# Shaping a minibinder for a Methylosinus gamma-glutamylcyclotransferase

The target, gamma-glutamylcyclotransferase from Methylosinus (possibly a single domain of it): MPLYFAYGANMDVAAMAVRCPHSRPLGLGRLARYRFAILETGYATVAPDARAQVHGLLYDLAVADVPALDRYEEIGRRLYRKVVQPVLRAPVGSARALVYIGTSTREGPAAPGYVENIVASARALGLPAAYIAFLESHAPNAQQRMSRR

The starting design, a minibinder of 92 residues: MSPKEKAELAGLAIKTVAEAYASLPGLSEEAGKAIVQNYVKSDLFRGQLRKMSDEELRELVRDLEASPYGGKKAVQVVIEAVREELRRRAEQ

The predicted pose of the binder on its target:
């Protein structure tokens, strides 16, 4: 069964269990040399960044669930591509995992409520406080307040 | 999808959530318990239970008790929540 690294909406284990009912979360992971970003479409991607890492959740993705996951990502099919990347595992080790990465590099404001839901999942998983604050800075209201100078 | 298939998937999802938060490396048992306590209060969980018959709920409890993680606090919270729903239905 392939491994899958979730860094956005699919960090919500309950929602993911509905999408991919035969798949199980395995543990926390980190995708080195990438940073979390919001595409102009309003949804998450990861972009190359030698000084950053992305925190997320590894899943044991059941073969039976691959079509459902690909379909969930299909709305953004022209906007995302599926790649295999090494992911560092907590507390130790690494594994190759599927990652959905945006094909565009243009950033923009997040869809309403989207970042807030990702932040809620990150808090539930106990991701580092500094990383959660970084995610929060991508919310439309936070960006609006930051840019009002 | 048939009602029976919807009930089966709902039960599988509940079990997956319970076992995930009982077993994820790097997640403390107390953190897993707290997360599941919020989950069992959610509209999502309530909707999943509504898809399941009394017998399907009893089967879910048996499956969770038989889980390798059945002794973990997160799984026990879900077992208790499903048992509470069964008691509520029996009082109707």
């Amino acid at each position: 069964m392939p491994l899958y690294f979730a860094y956005g909406a699919n960090m919500d284990v309950a929602a993911m269990a509905v999408r991919c009912p035969h798949s199980r979360p395995l543990g926390l992971g980190r995708l080195a040399r990438y940073r979390f970003a919001i595409l102009e479409t309003g949804y998450a991607t990861v972009a190359p960044d030698a000084r950053a890492q992305v925190h997320g959740l590894l899943y044991d993705l059941a073969v039976a669930d691959v079509p459902a996951l690909d379909r969930y990502e299909e709305i953004g099919r022209r906007l995302y591509r599926k790649v295999v990347q090494p992911v560092l595992r907590a507390p130790v080790g690494s594994a190759r995992a599927l990652v959905y990465i945006g094909t565009s590099t243009r950033e923009g404001p997040a869809a309403p409520g989207y970042v807030e839901n990702i932040v809620a999942s990150a808090r539930a998983l106990g991701l580092p406080a500094a990383y959660i604050a970084f995610l929060e800075s991508h919310a439309p209201n936070a960006q609006q307040r930051m840019s009002r100078r | 999808m048939s009602p029976k298939e919807k009930a089966e998937l709902a039960g599988l999802a509940i079990k997956t959530v319970a076992e995930a938060y009982a077993s994820l490396p790097g997640l403390s048992e107390e953190a897993g318990k707290a997360i599941v306590q919020n989950y069992v209060k959610s509209d999502l969980f309530r909707g999943q239970l509504r898809k399941m018959s009394d017998e399907e709920l009893r089967e879910l409890v048996r499956d969770l008790e038989a889980s390798p993680y059945g002794g973990k606090k997160a799984v026990q919270v879900v077992i208790e929540a499903v048992r509470e729903e069964l008691r509520r239905r029996a009082e109707q």

The site on the target includes a helix bearing V13, A14, A17 and V18, a loop with P21 and H22, strand residues P25, L26, G27 and L57, and a further helical patch at A124 and L125. Most of this surface is nonpolar. The binder's first helix lies across the target's V13 helix and P21 loop, and its following loop reaches the strands. Its second helix meets target A124 and A14, and its third also touches A14.

All structures here are predictions, and every binding outcome is computed from them rather than measured. Each trial starts from the best design so far and is judged against it.

## The binder's loop

What happens with L27I, in the loop after the binder's first helix?

It is predicted to improve binding and is carried forward. The leucine only grazes target A124 and L125, whereas isoleucine settles against L125. The two side chains are equal in size and both nonpolar, so the gain probably comes from shape: branching nearer the backbone seems to suit this patch.

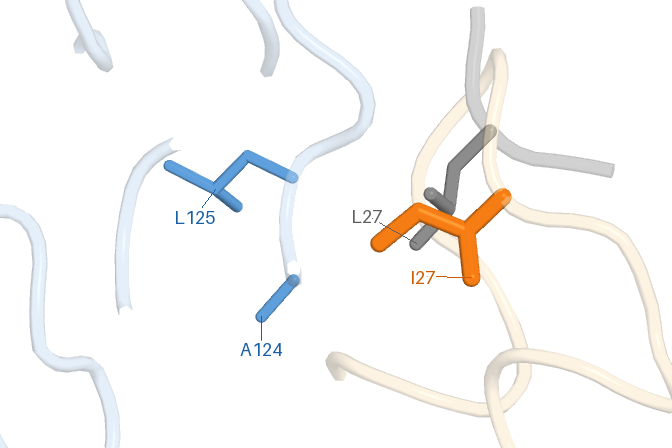
Binder mutation L27I beside target A124 and L125, with the old side chain in gray, the new one in orange and target residues in blue. The close-ups each come from a single predicted structure, whose polar contacts are dashed; a bond that most other predictions lack is treated as absent in the text.

How does L24Q, in the same binder loop, fare?

Binding is predicted to be severely impaired, so leucine stays. Binder L24 rests on target P25 and L26, but with glutamine the binder cannot be placed reliably. A plausible reason is that a polar amide gives up favorable interactions with water and gets little back from these nonpolar strand residues.

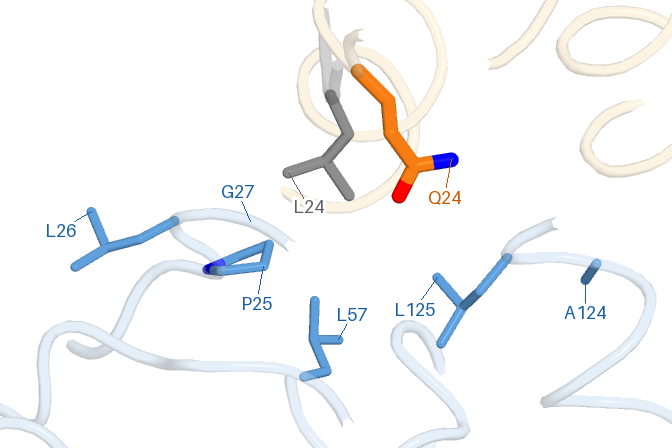
L24Q, laid onto the earlier design's pose, with target P25, L26, G27, L57, A124 and L125.

## The target's V13 helix and P21 loop

What does T16W + L44F do in the binder's first and third helices?

The pair is predicted to impair binding greatly and is dropped. Beforehand, binder T16 lies against target A17, and binder L44 against target A14 and V18. The variant has no dependable binding arrangement. Both mutations bring rigid aromatic rings into existing contacts, so crowding is a reasonable inference, although neither can be blamed individually.

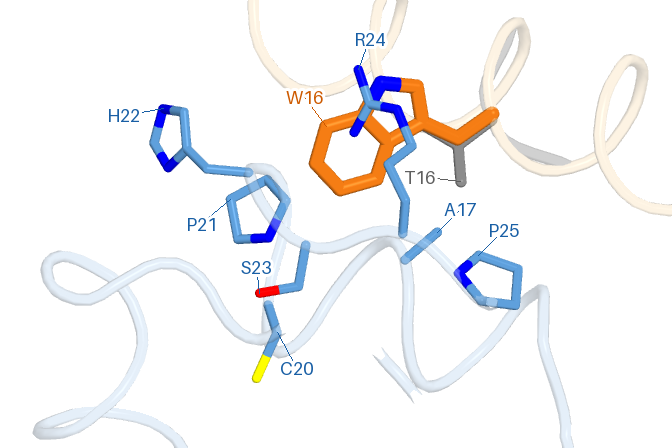
T16W, overlaid on the earlier design's pose, with target A17 and the stretch from C20 to P25.

What follows from L12I + V17I, both in the binder's first helix?

Together they are predicted to impair binding sharply, and neither is kept. Binder L12 normally covers target P21 and H22, while binder V17 meets target V13 and A14. With both isoleucines, the binder's position becomes uncertain. Moving a branch and adding a carbon preserve nonpolar character, so shape may be the difficulty, though this trial cannot say at which position.

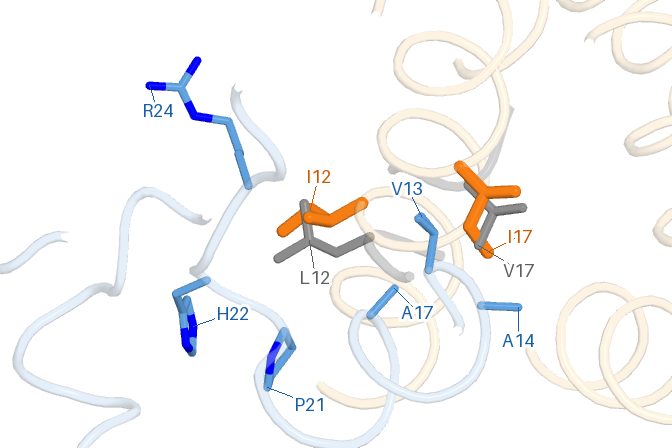
L12I + V17I with target V13, A14, A17, P21, H22 and R24.

What is the effect of A13V, in the middle of that binder helix?

A13V is predicted to impair binding, and alanine remains. Alanine touches target A17; valine keeps that contact and also reaches target V18. The added contact does not explain the setback. Valine may be too bulky for the gap, and it is generally less favorable in a helix than alanine.

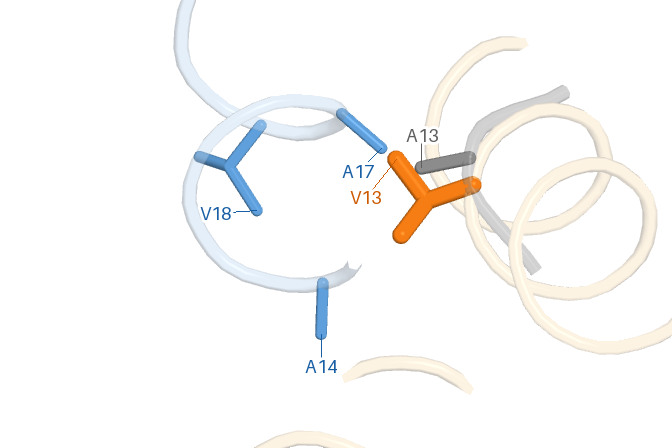
A13V next to target A14, A17 and V18.

How does the design respond to L9W, earlier in the same helix?

Tryptophan is predicted to impair binding heavily and is discarded. Like leucine, it lies on target P21, and it adds a hydrogen bond to the backbone of target V18. Elsewhere, binder T16 gains a hydrogen bond to the target P21 backbone, but binder V17 loses target V13. The large ring may shift the helix, trading useful nonpolar packing for hydrogen bonds that do not compensate.

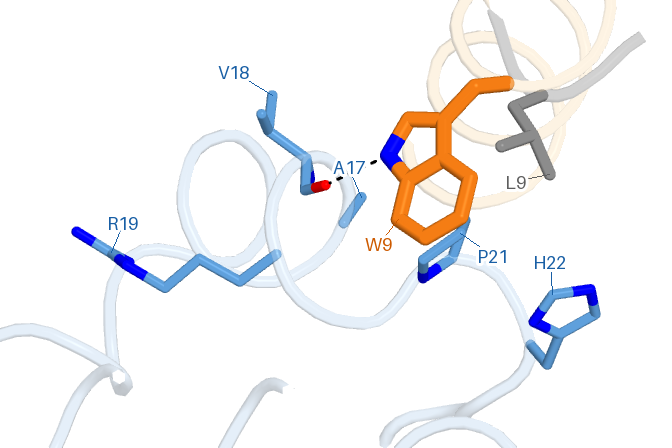
L9W with target A17, V18, R19, P21 and H22.

What comes of L12D, which puts an acidic side chain on the binder's first helix?

The mutation is predicted to impair binding, so it is not adopted. Leucine's contacts with target P21 and H22 disappear, and aspartate finds no lasting partner. Its short, charged side chain is probably ill suited to covering those rings.

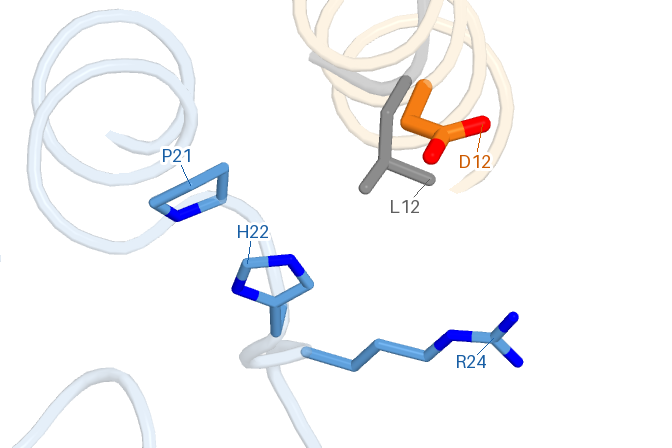
L12D near target P21, H22 and R24.

Where does L9M, a change to a flexible nonpolar side chain, leave the design?

Methionine is predicted to impair binding, and binder L9 is retained. Both side chains touch target P21, so the contacts offer no explanation. Possibly leucine's branched tip fits the proline better, or the more mobile methionine costs more to hold in place.

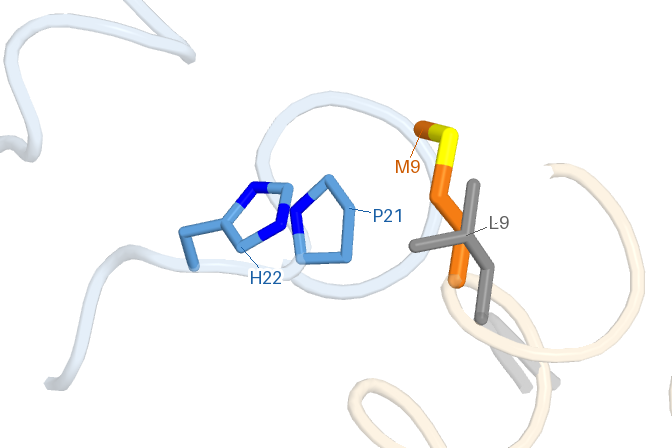
L9M alongside target P21 and H22.

## The binder's first and third helices

What results from L12R + R50E, one in each of these helices?

This combination is predicted to improve binding, and both mutations join L27I in the best design so far. Binder R12 lies against target P21 and H22 as leucine did. Arginine's long hydrocarbon stem, which aspartate lacks, may provide that packing while its charge stays in water. Binder position 50 has no persistent target contact before or after, but it could act through overall charge or helix stability, so the credit cannot be divided.

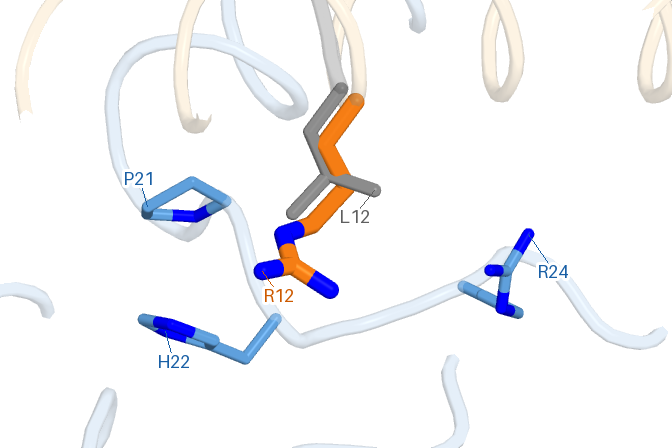
L12R with target P21, H22 and R24.

How does G47E, in the binder's third helix, turn out?

It is predicted to leave binding essentially unchanged and is not carried forward. Neither glycine nor glutamate holds a contact with the target. Glutamate usually suits a helix better than glycine, but no clear benefit appears here.

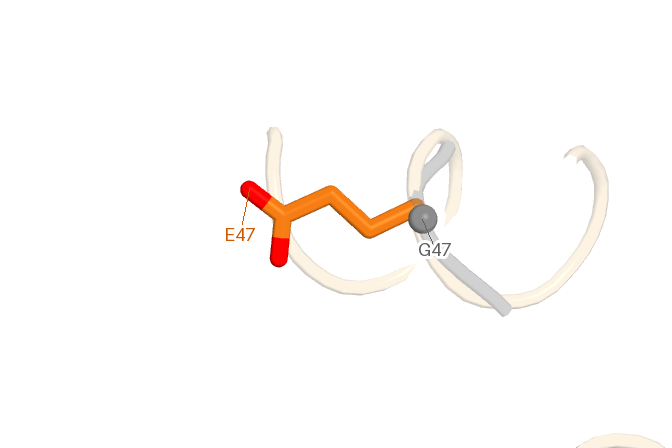
G47E on the binder, with no target residue near enough to be drawn.

What happens when the binder's first helix takes T16N + A20W?

Binding is predicted to be badly impaired, and the pair is set aside. Binder T16 had rested on target A17, while binder A20 only brushed target V13 and P25. No trustworthy placement emerges for the variant. Tryptophan may not fit, and asparagine lacks threonine's methyl group, but their effects are not separated.

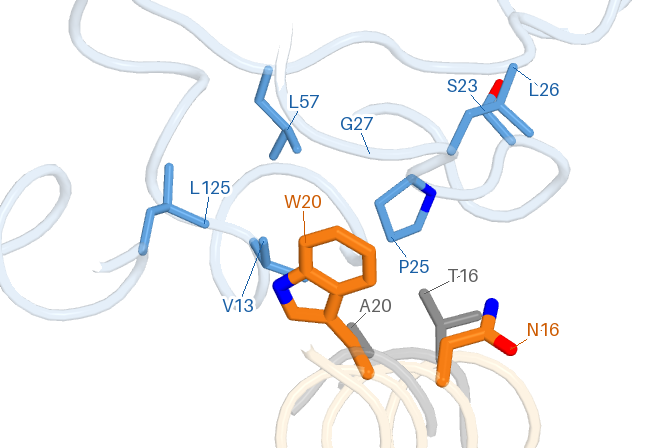
T16N + A20W with target V13, S23, P25, L26, G27, L57 and L125.

What does a negative charge do in L9E, toward the start of that helix?

L9E is predicted to impair binding and is not kept. Glutamate still touches target P21, and binder R12 gains a hydrogen bond to target H22, so the contacts alone do not account for the result. Tryptophan, methionine and glutamate all reach the proline yet fall short of leucine, suggesting that its size, shape and nonpolar character matter together.

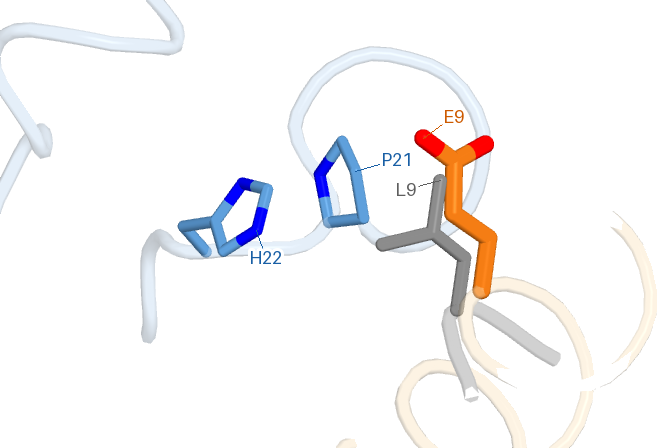
L9E beside target P21 and H22.

## Around target V13, A124 and the strands

How does Y21V, near the end of the binder's first helix, fare?

Valine is predicted to impair binding drastically, so tyrosine stays. Binder Y21 leans on target V13, and with valine the complex can no longer be modelled with confidence. The shorter side chain may fail to span the gap, or may remove support within the binder's own fold.

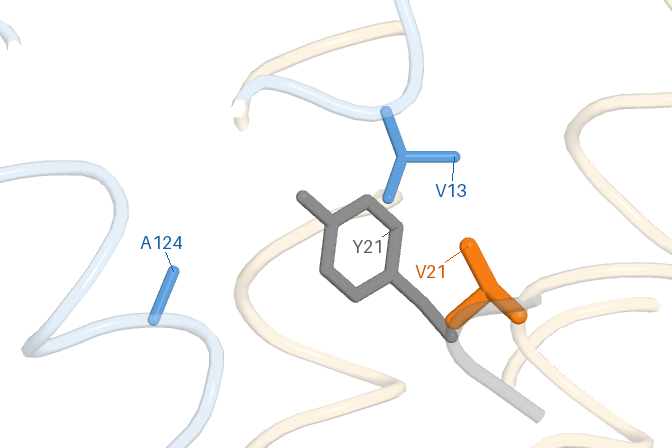
Y21V with target V13 and A124.

What about A20L, at the neighboring binder position?

It is predicted to impair binding severely, and alanine is retained. Binder A20 makes only glancing contact with target V13 and P25, and leucine leaves the binder without a reliable position. Light contact need not mean spare room. Both larger residues tried here, including tryptophan in its pair, are consistent with a narrow space.

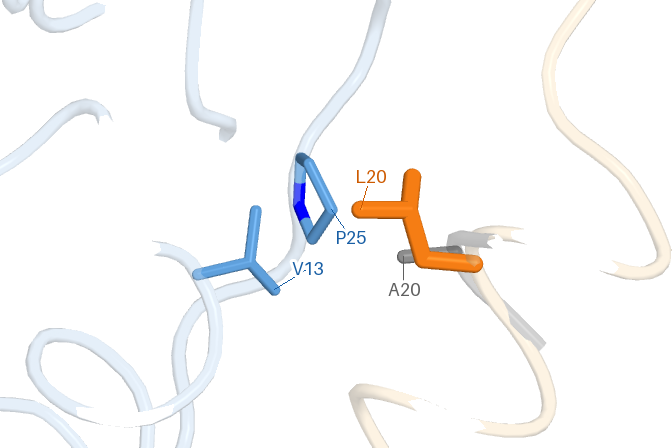
A20L near target V13 and P25.

What is the outcome of I35T, in the binder's second helix?

Threonine is predicted to improve binding and enters the best design so far. It touches target A124 as isoleucine did, while binder L24 loses its contact with target L57. These contacts do not explain the gain. One possibility is that a smaller, more polar side chain with the same branching sits more comfortably beside the target helix.

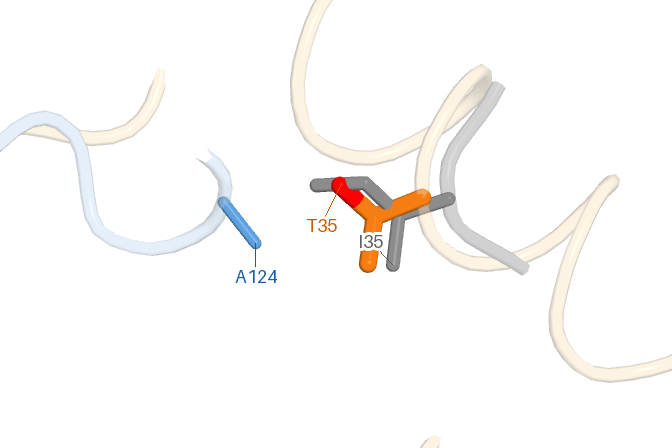
I35T next to target A124.

What does L24F do in the binder's loop?

Phenylalanine is predicted to impair binding, so binder L24 remains. The ring keeps leucine's contacts with target P25 and L26 and extends to G27, L57 and L125. Meanwhile, binder T16 moves from target A17 to P25, hinting that the wider footprint displaces the first helix. Taken with L24Q, this suggests that the position prefers a nonpolar side chain of moderate size.

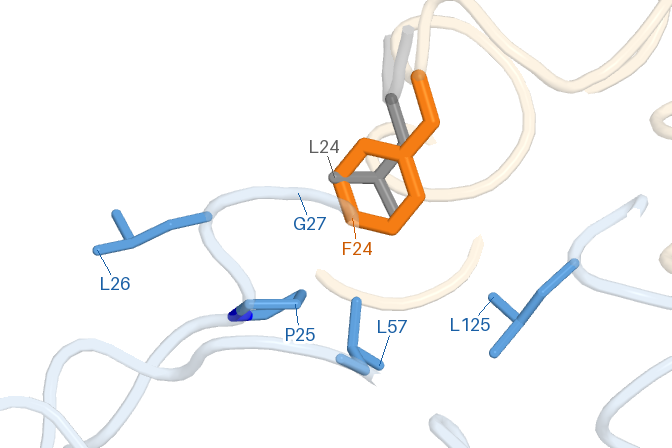
L24F with target P25, L26, G27, L57 and L125.

How does the design respond to Y21F + Y39L, in its first and second helices?

The two are predicted to impair binding and are left behind. Binder F21 preserves tyrosine's contacts with target V13 and A124, and binder L39 still meets target A14. In addition, binder T16 now touches target R24, and binder Q48 touches target V18. The contacts give no clear cause; the missing hydroxyls or the lost ring at binder position 39 could each contribute.

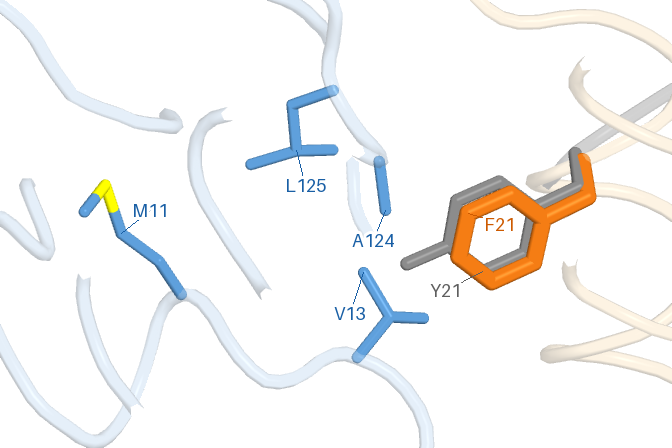
Y21F with target M11, V13, A124 and L125.

What does V17I, in the binder's first helix, do by itself?

Alone, it is predicted to impair binding, and valine stays. Isoleucine retains target V13 and A14 and adds target A17, but its extra carbon may overfill a close fit. The setback is milder than with L12I + V17I. That suggests L12I also mattered there, although the design has changed in between.

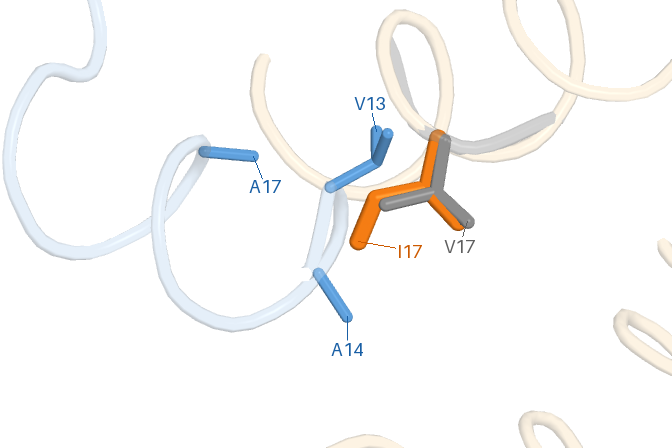
V17I beside target V13, A14 and A17.

## The whole interface

The best design overall carries L27I + L12R + R50E + I35T. Together these mutations are predicted to improve binding greatly over the start, and the interface is modelled with confidence.

Its sequence: MSPKEKAELAGRAIKTVAEAYASLPGISEEAGKATVQNYVKSDLFRGQLEKMSDEELRELVRDLEASPYGGKKAVQVVIEAVREELRRRAEQ

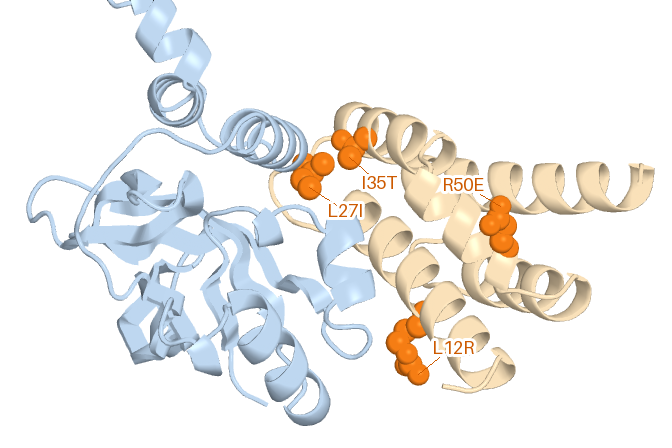
The whole final complex, with the target in pale blue, the binder in pale orange and side chains that differ from the start as orange spheres.

The predictions favor a closely fitted, mostly nonpolar face. Along the binder's first helix, that means leucine at 9 against target P21, alanine at 13 and threonine at 16 against target A17, valine at 17 against target V13 and A14, a small residue at 20, and tyrosine at 21 against target V13 and A124. Binder position 12 appears to need enough length to reach target H22, which arginine supplies, though it is tested only alongside binder E50.

In the binder's loop, the favored residues are leucine at 24 on target P25 and L26, and isoleucine at 27 on target L125. Threonine is preferred to isoleucine at binder position 35, beside target A124. Binder Y39 and L44 cover target A14, with L44 also reaching target V18, but neither is tested alone.

The predictions argue against extra bulk at binder positions 9, 13, 17, 20 and 24, acidic residues at 9 and 12, a polar amide at 24, and shrinking Y21 to valine. On this surface, a side chain that fits is expected to serve better than one that simply touches more of the target.